User: The target is the Era-type G domain of the GTPase Era from Mycobacterium tuberculosis.

Target sequence: HSGFVCLVGRPNTGKSTLTNALVGAKVAITSTRPQTTRHAIRGIVHSDDFQIILVDTPGLHRPRTLLGKRLNDLVRETYAAVDVIGLCIPADEAIGPGDRWIVEQLRSTGPANTTLVVIVTKIDKVPKEKVVAQLVAVSELVTNAAEIVPVSAMTGDRVDLLIDVLAAALPA

Starting nanobody, numbered sequentially along the chain: EVQLVESGGGLVQPGRSLTLSCAASGFTIENYLMGWYRQAPGKQRELVAAIYLDMTAIADSVKGRFTISRDNAKNSIYLQMNSLRPEDTALYYCAASKGAQPFRYWGQGTQVTVSS

A model of the two together, with the target as the first chain:
């Protein structure tokens, strides 16, 4: 299994911390020039069985102008170039309008061949009961998710599970 | 071929206890979000308890009285119901979900009736 993954979500959902946790212990960049993508590579997570190429994307946000409408088209084109989208939703905040807007964009304009994984971040910040409640809420919100995975990038909790889920979603 | 089968319901007096069981077949429950829902006559179905791995959530209306547990070897979840009240009378459903849908698999339900 090998392919491209991007993380998305509203600001301050733990995307950057999670990216660092995914790549920090296992980064080996042997080639930085993939011919099929224009996005900066943040890192490669690999083993004998898989290769996950993490890429940057423009932040998804609600368009405010005519330029915002063109930005949404560019974001849509960008997401067609990745194999997996990781949508980050934090356990320590209620699901808000920004989360709902991103979900709608992924549902209405998402590429047919791209797998959606929801990542419930910051589980170290709340009691376990609230983690389960957020998992139920996310499963009701994101009806096109292939998987929902709770993690803590700060403690590393379930990060290895997330790597396995992402790798399994990549093309062979 | 996926089935969830609830059991353990019945008629009980207020203040007594029951344990509901939900046996799953056709899939392994270990990595599923599992839950108990109930529906009283004329009311909407409501979540009672949910479990994912070692994490649980209990609805406020039954907190302190009900607990949920899982036995992976028996591929089953349980709802321990203590200090039962007449308002707990309902049809209780087991539900399971992995991935894209909130709860994809539902049992037929087991009736719990609490009355003198």
């Amino acid at each position: 299994h090998s392919g491209f993954v991007c993380l998305v979500g509203r600001p301050n959902t733990g995307k950057s911390t999670l990216t660092n946790a995914l790549v920090g212990a296992k980064v080996a960049i042997t080639s930085t020039r993939p011919q099929t993508t224009r996005h900066a590579i943040r890192g490669i997570v690999h083993s004998d069985d898989f290769q996950i190429i993490l890429v940057d994307t423009p932040g998804l946000h609600r368009p405010r102008t005519l330029l915002g409408k063109r930005l949404n088209d560019l974001v849509r084109e960008t997401y067609a170039a990745v194999d997996v989208i990781g949508l980050c939703i934090p356990a320590d905040e209620a699901i808000g309008p920004g989360d709902r807007w991103i979900v709608e964009q992924l549902r209405s304009t998402g590429p047919a061949n791209t797998t959606l994984v929801v990542i419930v971040t910051k589980i170290d910040k709340v009691p376990k009961e609230k983690v389960v409640a957020q998992l139920v809420a996310v499963s009701e919100l994101v009806t096109n998710a292939a998987e929902i995975v709770p993690v803590s990038a700060m403690t590393g909790d379930r990060v290895d599970l997330l790597i396995d889920v992402l790798a399994a979603a990549l093309p062979a | 071929e996926v089935q969830l089968v609830e059991s353990g319901g019945g008629l009980v007096q207020p203040g007594r206890s029951l344990t509901l069981s939900c046996a799953a077949s056709g899939f392994t429950i270990e990595n599923y979000l599992m839950g108990w829902y109930r529906q009283a006559p004329g009311k909407q179905r409501e979540l009672v308890a949910a479990i994912y791995l070692d994490m649980t959530a209990i609805a406020d209306s039954v907190k302190g009285r009900f607990t949920i547990s899982r036995d992976n070897a028996k591929n089953s979840i349980y709802l321990q119901m203590n200090s039962l009240r007449p308002e707990d009378t309902a049809l209780y459903y087991c539900a399971a979900s992995k991935g894209a849908q909130p709860f994809r698999y539902w049992g037929q339900g087991t009736q719990v009736t609490v009355s003198s």

All structures and binding outcomes here are model predictions, not measurements.

What does Thr56→Ser + Ala57→Leu + Gln101→Arg do to the binder?

Advisor: The predicted effect is positive, and this mutant becomes the current lead. In the binder's CDR2, Ala57 rests against target Val132 alone, whereas leucine also reaches Glu129 and Ala133 on the same helix. Binder positions 56 and 101, the latter in CDR3, only graze the target before and after. Wider coverage of the helix is the likeliest source of the gain, though the three changes are not separated. It comes despite the loss of a salt bridge from binder Lys98 to target Glu147.

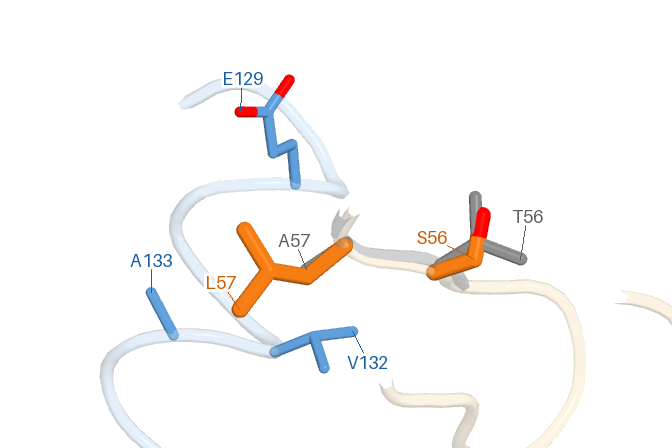
Ala57→Leu and Thr56→Ser, with old side chains in gray, new ones in orange, and target Glu129, Val132 and Ala133 in blue. Dashes in these pictures mark polar contacts in a single prediction; only those that persist from model to model count as bonds in the text.

User: What about Lys98→Arg + Arg101→Ser?

Advisor: This mutant scores slightly above the current lead and replaces it. Both changes are in CDR3. Where Lys98 only brushes the target, arginine lies against target Glu147 and forms a salt bridge with it. Ser101 fits against target Ser139 and Glu140 and hydrogen-bonds to their backbone, which Arg101 does not do. Either change could account for the small gain.

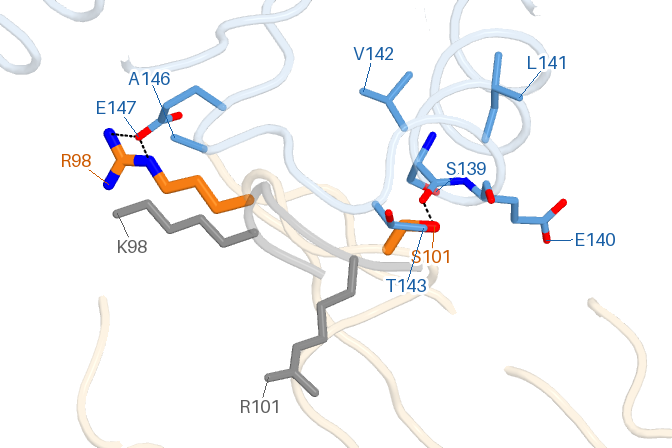
Arg101→Ser and Lys98→Arg, with target Ser139, Glu140, Thr143 and Glu147.

User: How does Ser56→His fare?

Advisor: The predicted effect is neutral, so serine stays. Like serine, histidine at this CDR2 position only skims target Glu129 and Val132, and its ring finds nothing substantial to pack against. Elsewhere, binder Pro102 gains a backbone hydrogen bond to target Ser139, while binder Asp54 loses its salt bridge to target Arg158.

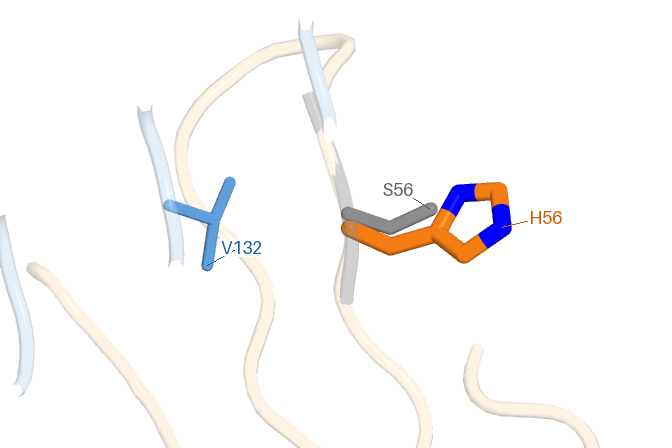
Ser56→His beside target Val132.

User: And Ala50→Asp + Ser56→Gln + Gly99→Tyr?

Advisor: That combination is computed to be strongly unfavorable and is dropped. The mutant cannot be placed reliably on the target, so there are no new contacts to interpret. In the current lead, Ala50 of CDR2 sits near target Val132 and Val136, and Gly99 of CDR3 runs lightly along the target between Val142 and Ile148. A charge beside those valines or a large ring in place of glycine could each be disruptive, but neither is tested alone.

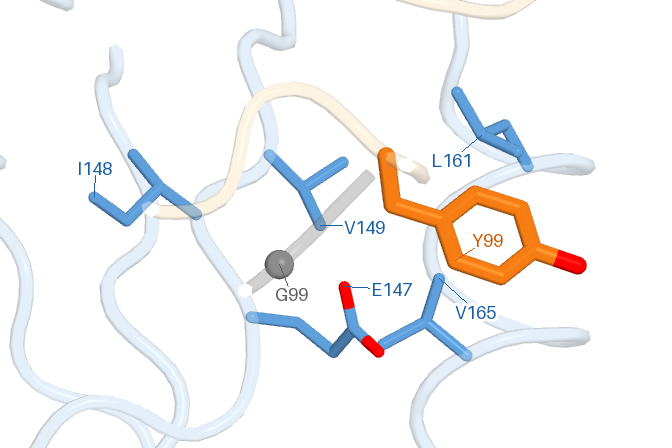
Gly99→Tyr, with the old binder overlaid on the new pose, near target Glu147, Ile148, Val149, Leu161 and Val165.

User: What happens with Arg98→Glu + Pro102→Arg?

Advisor: It scores below the current lead, which stands. The salt bridge from binder position 98 to target Glu147 gives way to two negative charges close together, and binder Asp60 also ends up near target Glu129. In CDR3, Arg102 trades proline's packing against target Glu140 for a backbone hydrogen bond with Ser139. Repulsion at position 98 is a plausible cause of the decline.

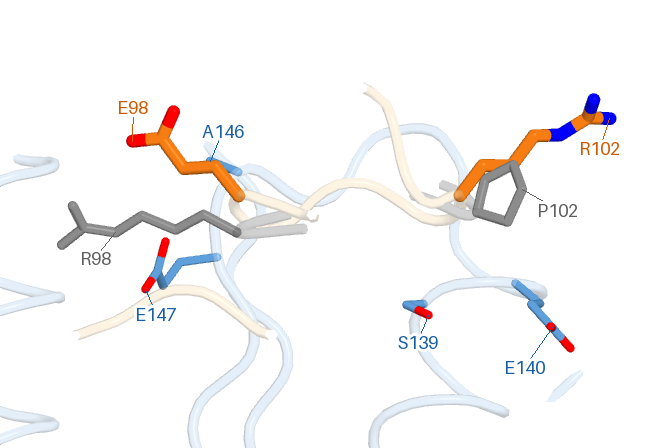
Arg98→Glu and Pro102→Arg, with target Ser139, Glu140, Ala146 and Glu147.

User: What is predicted for Ser56→Thr + Ser101→Gln?

Advisor: It scores level with the current lead and is not kept. Binder position 56 remains at the margin of the interface. Gln101 gives up serine's hydrogen bonds and packing with target Ser139 and Glu140, while neighboring binder Ala100 settles against target Val142 and Thr143. The loss and gain may offset each other.

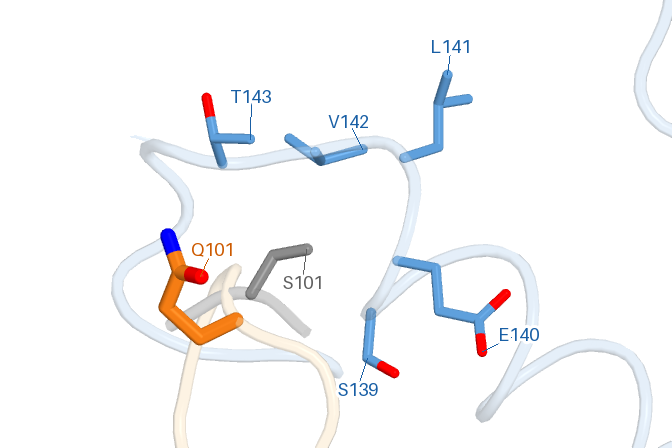
Ser101→Gln beside the target stretch from Ser139 to Thr143.

User: How about Ser56→Thr + Arg98→Lys + Ser101→Arg?

Advisor: Here the predicted effect is negative, and none of the changes carries forward. Lys98 keeps the packing and salt bridge with target Glu147, and Thr56 remains peripheral. Arg101 leaves target Ser139 and Glu140 for packing and a backbone hydrogen bond at Thr143. Over in CDR2, binder Leu53 and Asp54 both lose their hold on target Arg158, although Met55 gains packing against target Val132. These mixed shifts do not clearly explain the decline.

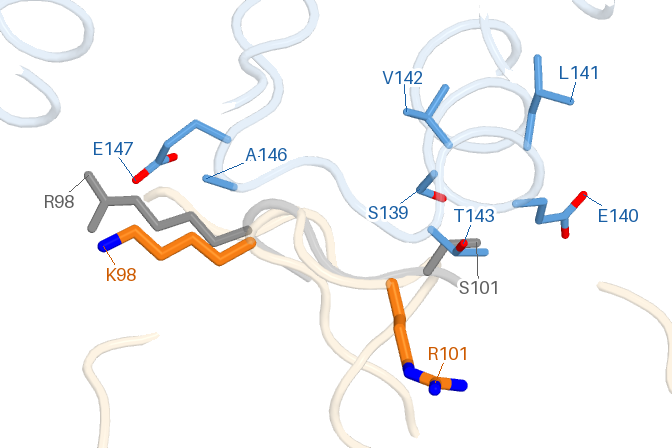
Ser101→Arg and Arg98→Lys, with target Ser139, Glu140, Thr143 and Glu147.

User: Where does Tyr52→His + Ser56→Ile + Arg98→His land?

Advisor: It is computed to be unfavorable, leaving the current lead in place. In CDR2, His52 lies against target Leu135 and Pro150 as tyrosine does, and Ile56 makes only glancing contact. His98, shorter than arginine and mostly uncharged, has no stable partner, although binder Tyr32 picks up a hydrogen bond to target Glu147. Losing arginine's packing and salt bridge there may contribute, but so may the other two changes.

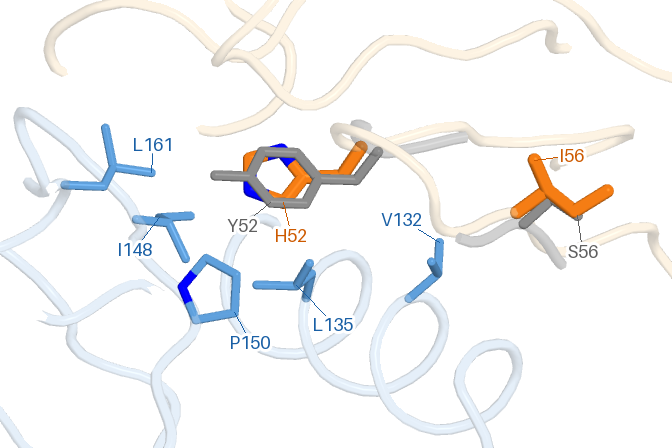
Tyr52→His and Ser56→Ile, with target Val132, Leu135, Ile148, Pro150 and Leu161.

User: What does Pro102→Arg do by itself?

Advisor: The computed effect is about nil, and proline is retained. Arg102 loses proline's contact with target Glu140 and finds no lasting replacement. Binder Arg98 also lets go of target Glu147, while binder Tyr52 gains a hydrogen bond to the backbone of target Ile148 and binder Met55 meets target Pro150 and Arg158.

This points to Arg98→Glu as the damaging part of the earlier pair. It also suggests that the Glu147 salt bridge can be spared when other contacts form, whereas a like charge there is harder to tolerate.

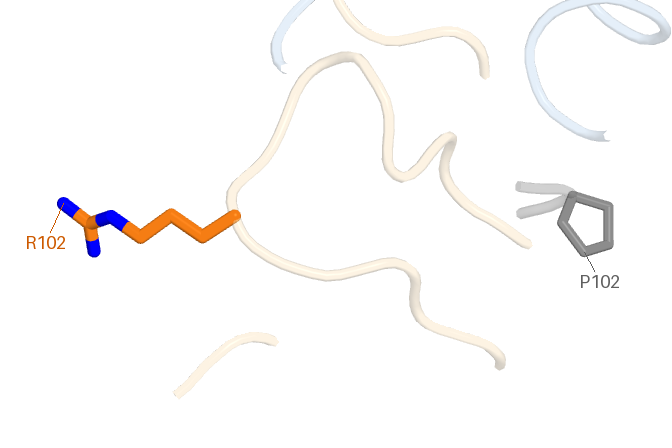
Pro102→Arg, with the old binder overlaid on the new pose and no target residue near enough to draw.

User: And Gly99→Asn + Ser101→Arg + Pro102→Gly?

Advisor: This mutant scores on a par with the current lead and is not adopted. Asn99 rests against target Ala146. Arg101 exchanges serine's contacts for packing and a backbone hydrogen bond with target Thr143, and Gly102 swaps packing on target Glu140 for a backbone hydrogen bond with Ser139. Bonds between backbones need no particular side chain, which may be why this part of CDR3 accepts so much change.

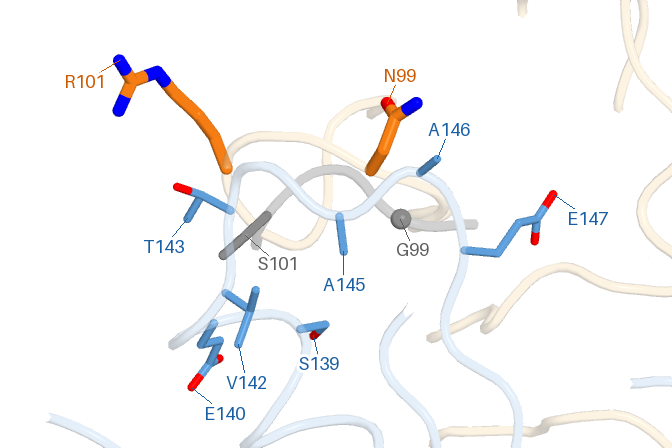
Ser101→Arg and Gly99→Asn, with target Ser139, Glu140, Thr143 and Ala146.

User: What comes of Ser101→Asn?

Advisor: The predicted effect is neutral, so the current lead holds. A backbone hydrogen bond with target Thr143 replaces serine's contacts with target Ser139 and Glu140. Elsewhere, binder Tyr52 and Met55 gain contacts with target Ile148 and Pro150, respectively, and binder Leu47 comes away from target Val136. The loop appears to have several comparable ways to sit.

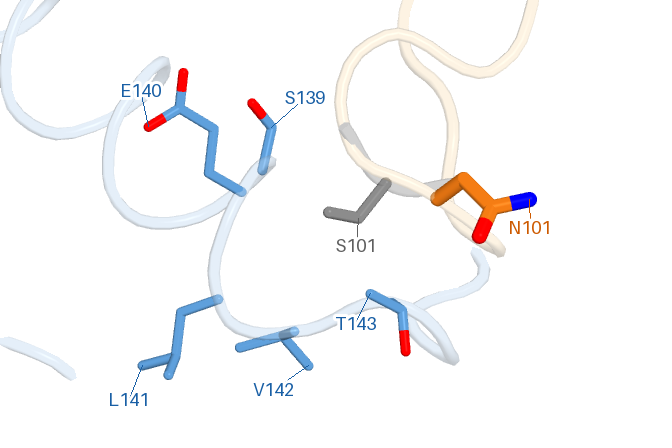
Ser101→Asn alongside target Ser139, Glu140, Leu141, Val142 and Thr143.

User: How does Ser56→Arg + Leu57→Val compare?

Advisor: It scores far below the current lead and is discarded. Val57 still meets target Glu129 and Val132 but no longer reaches Ala133, and binder Leu53 loses its packing against target Arg158. Arg56 hardly engages the target, though it brings a positive charge near target Lys128. A need for leucine's reach would agree with the first mutant, but the changes are not separated, and the contacts do not fully explain so large a drop.

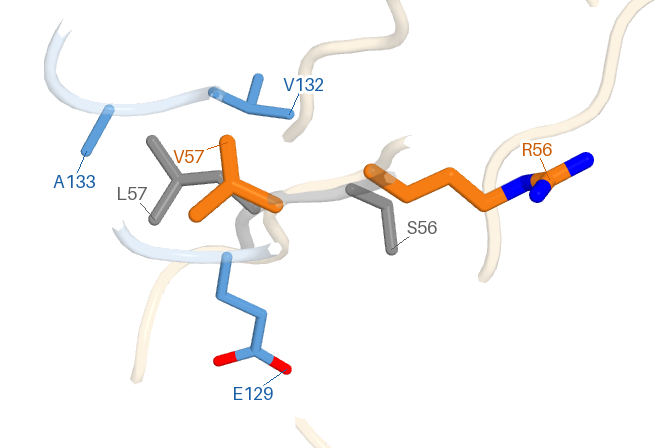
Leu57→Val and Ser56→Arg, with target Glu129, Val132 and Ala133.

User: What about Ser101→Glu?

Advisor: It is computed to be neither favorable nor unfavorable, and serine remains. The pose shifts, and Glu101 sits near the like charge of target Glu147 instead of bonding to Ser139 and Glu140. Binder Leu53 and Asp54 lose their contacts with target Arg158, but binder Tyr52 hydrogen-bonds to it, and binder Ala100 gains a backbone hydrogen bond with target Ile148. The rearrangement may absorb the cost of the charge.

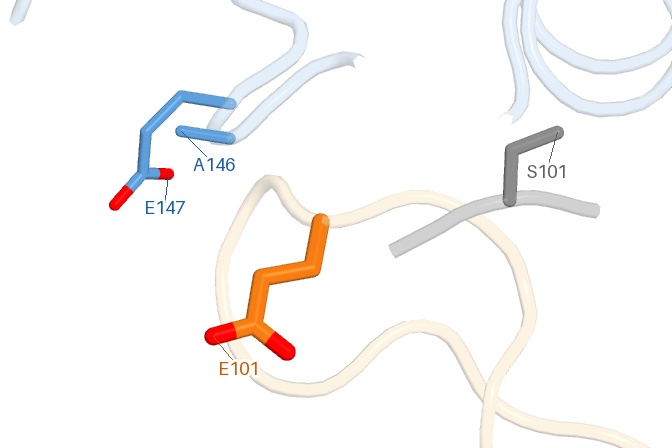
Ser101→Glu, with the old binder overlaid on the new pose, near target Ala146 and Glu147.

User: What does Ala50→Met do?

Advisor: The predicted effect is strongly positive, making this mutant the current lead. Alanine scarcely reaches target Val132 and Val136, whereas the long, flexible, nonpolar methionine packs against Val136. As the only change it earns the credit, probably by filling space beside a hydrophobic face of the helix. Further away, binder Asn31 and Asp54 gain packing against target Leu161 and Lys128, respectively, and binder Arg98 adds a backbone hydrogen bond with target Ile148. The salt bridge from binder Asp54 to target Arg158 is lost.

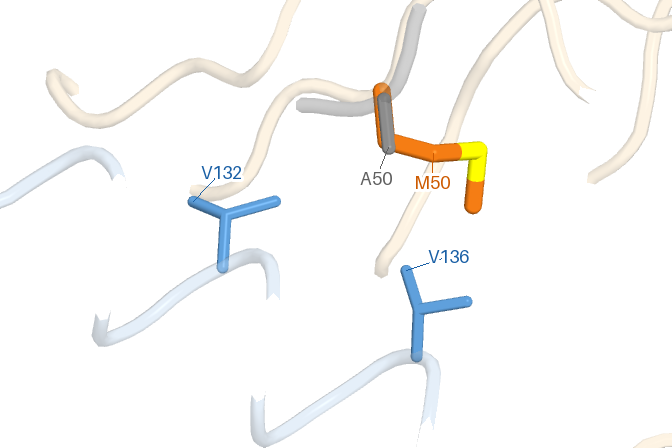
Ala50→Met beside target Val132 and Val136.

User: Which design is best overall?

Advisor: The one carrying Ala50→Met + Thr56→Ser + Ala57→Leu + Lys98→Arg + Gln101→Ser. It scores far above the starting nanobody, and its interface is predicted with confidence.

Final sequence: EVQLVESGGGLVQPGRSLTLSCAASGFTIENYLMGWYRQAPGKQRELVAMIYLDMSLIADSVKGRFTISRDNAKNSIYLQMNSLRPEDTALYYCAASRGASPFRYWGQGTQVTVSS

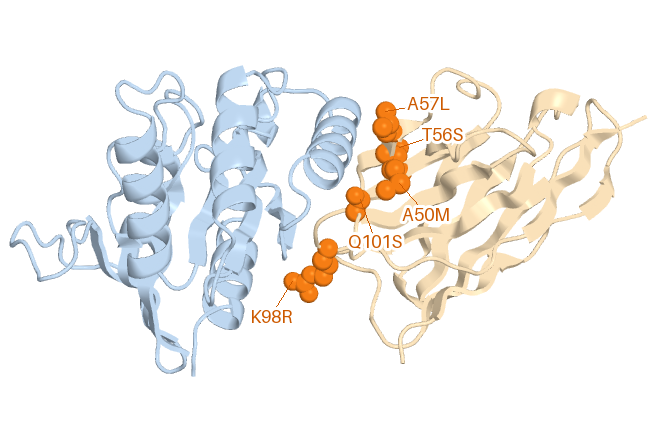
The whole final complex, with the target in pale blue, the binder in pale orange and the side chains that differ from the start as orange spheres.

User: So what does this target want from a binder?

Advisor: The predictions chiefly favor nonpolar side chains long enough to cover the exposed face of a target helix. Binder Met50 on target Val136 has the clearest support, followed by binder Leu57 across target Glu129, Val132 and Ala133. Binder Leu33 and Tyr52 extend that patch over target Leu135 and Pro150.

Around it, the models favor complementary charges: binder Asp54 with target Lys128, binder Lys63 with target Glu129, binder Arg98 with target Glu147, and binder Arg104 with target Glu140. CDR3 adds backbone hydrogen bonds to target Ser139, Ala145 and Ile148. Binder positions 101 and 102 tolerate varied side chains, and serine suffices at the peripheral position 56.

The predictions argue against an acid at binder position 98. They also counsel caution with Asp50, Tyr99, Arg56, Val57, His52 and His98 in the binder, although each appears only alongside other changes, so its own cost is uncertain.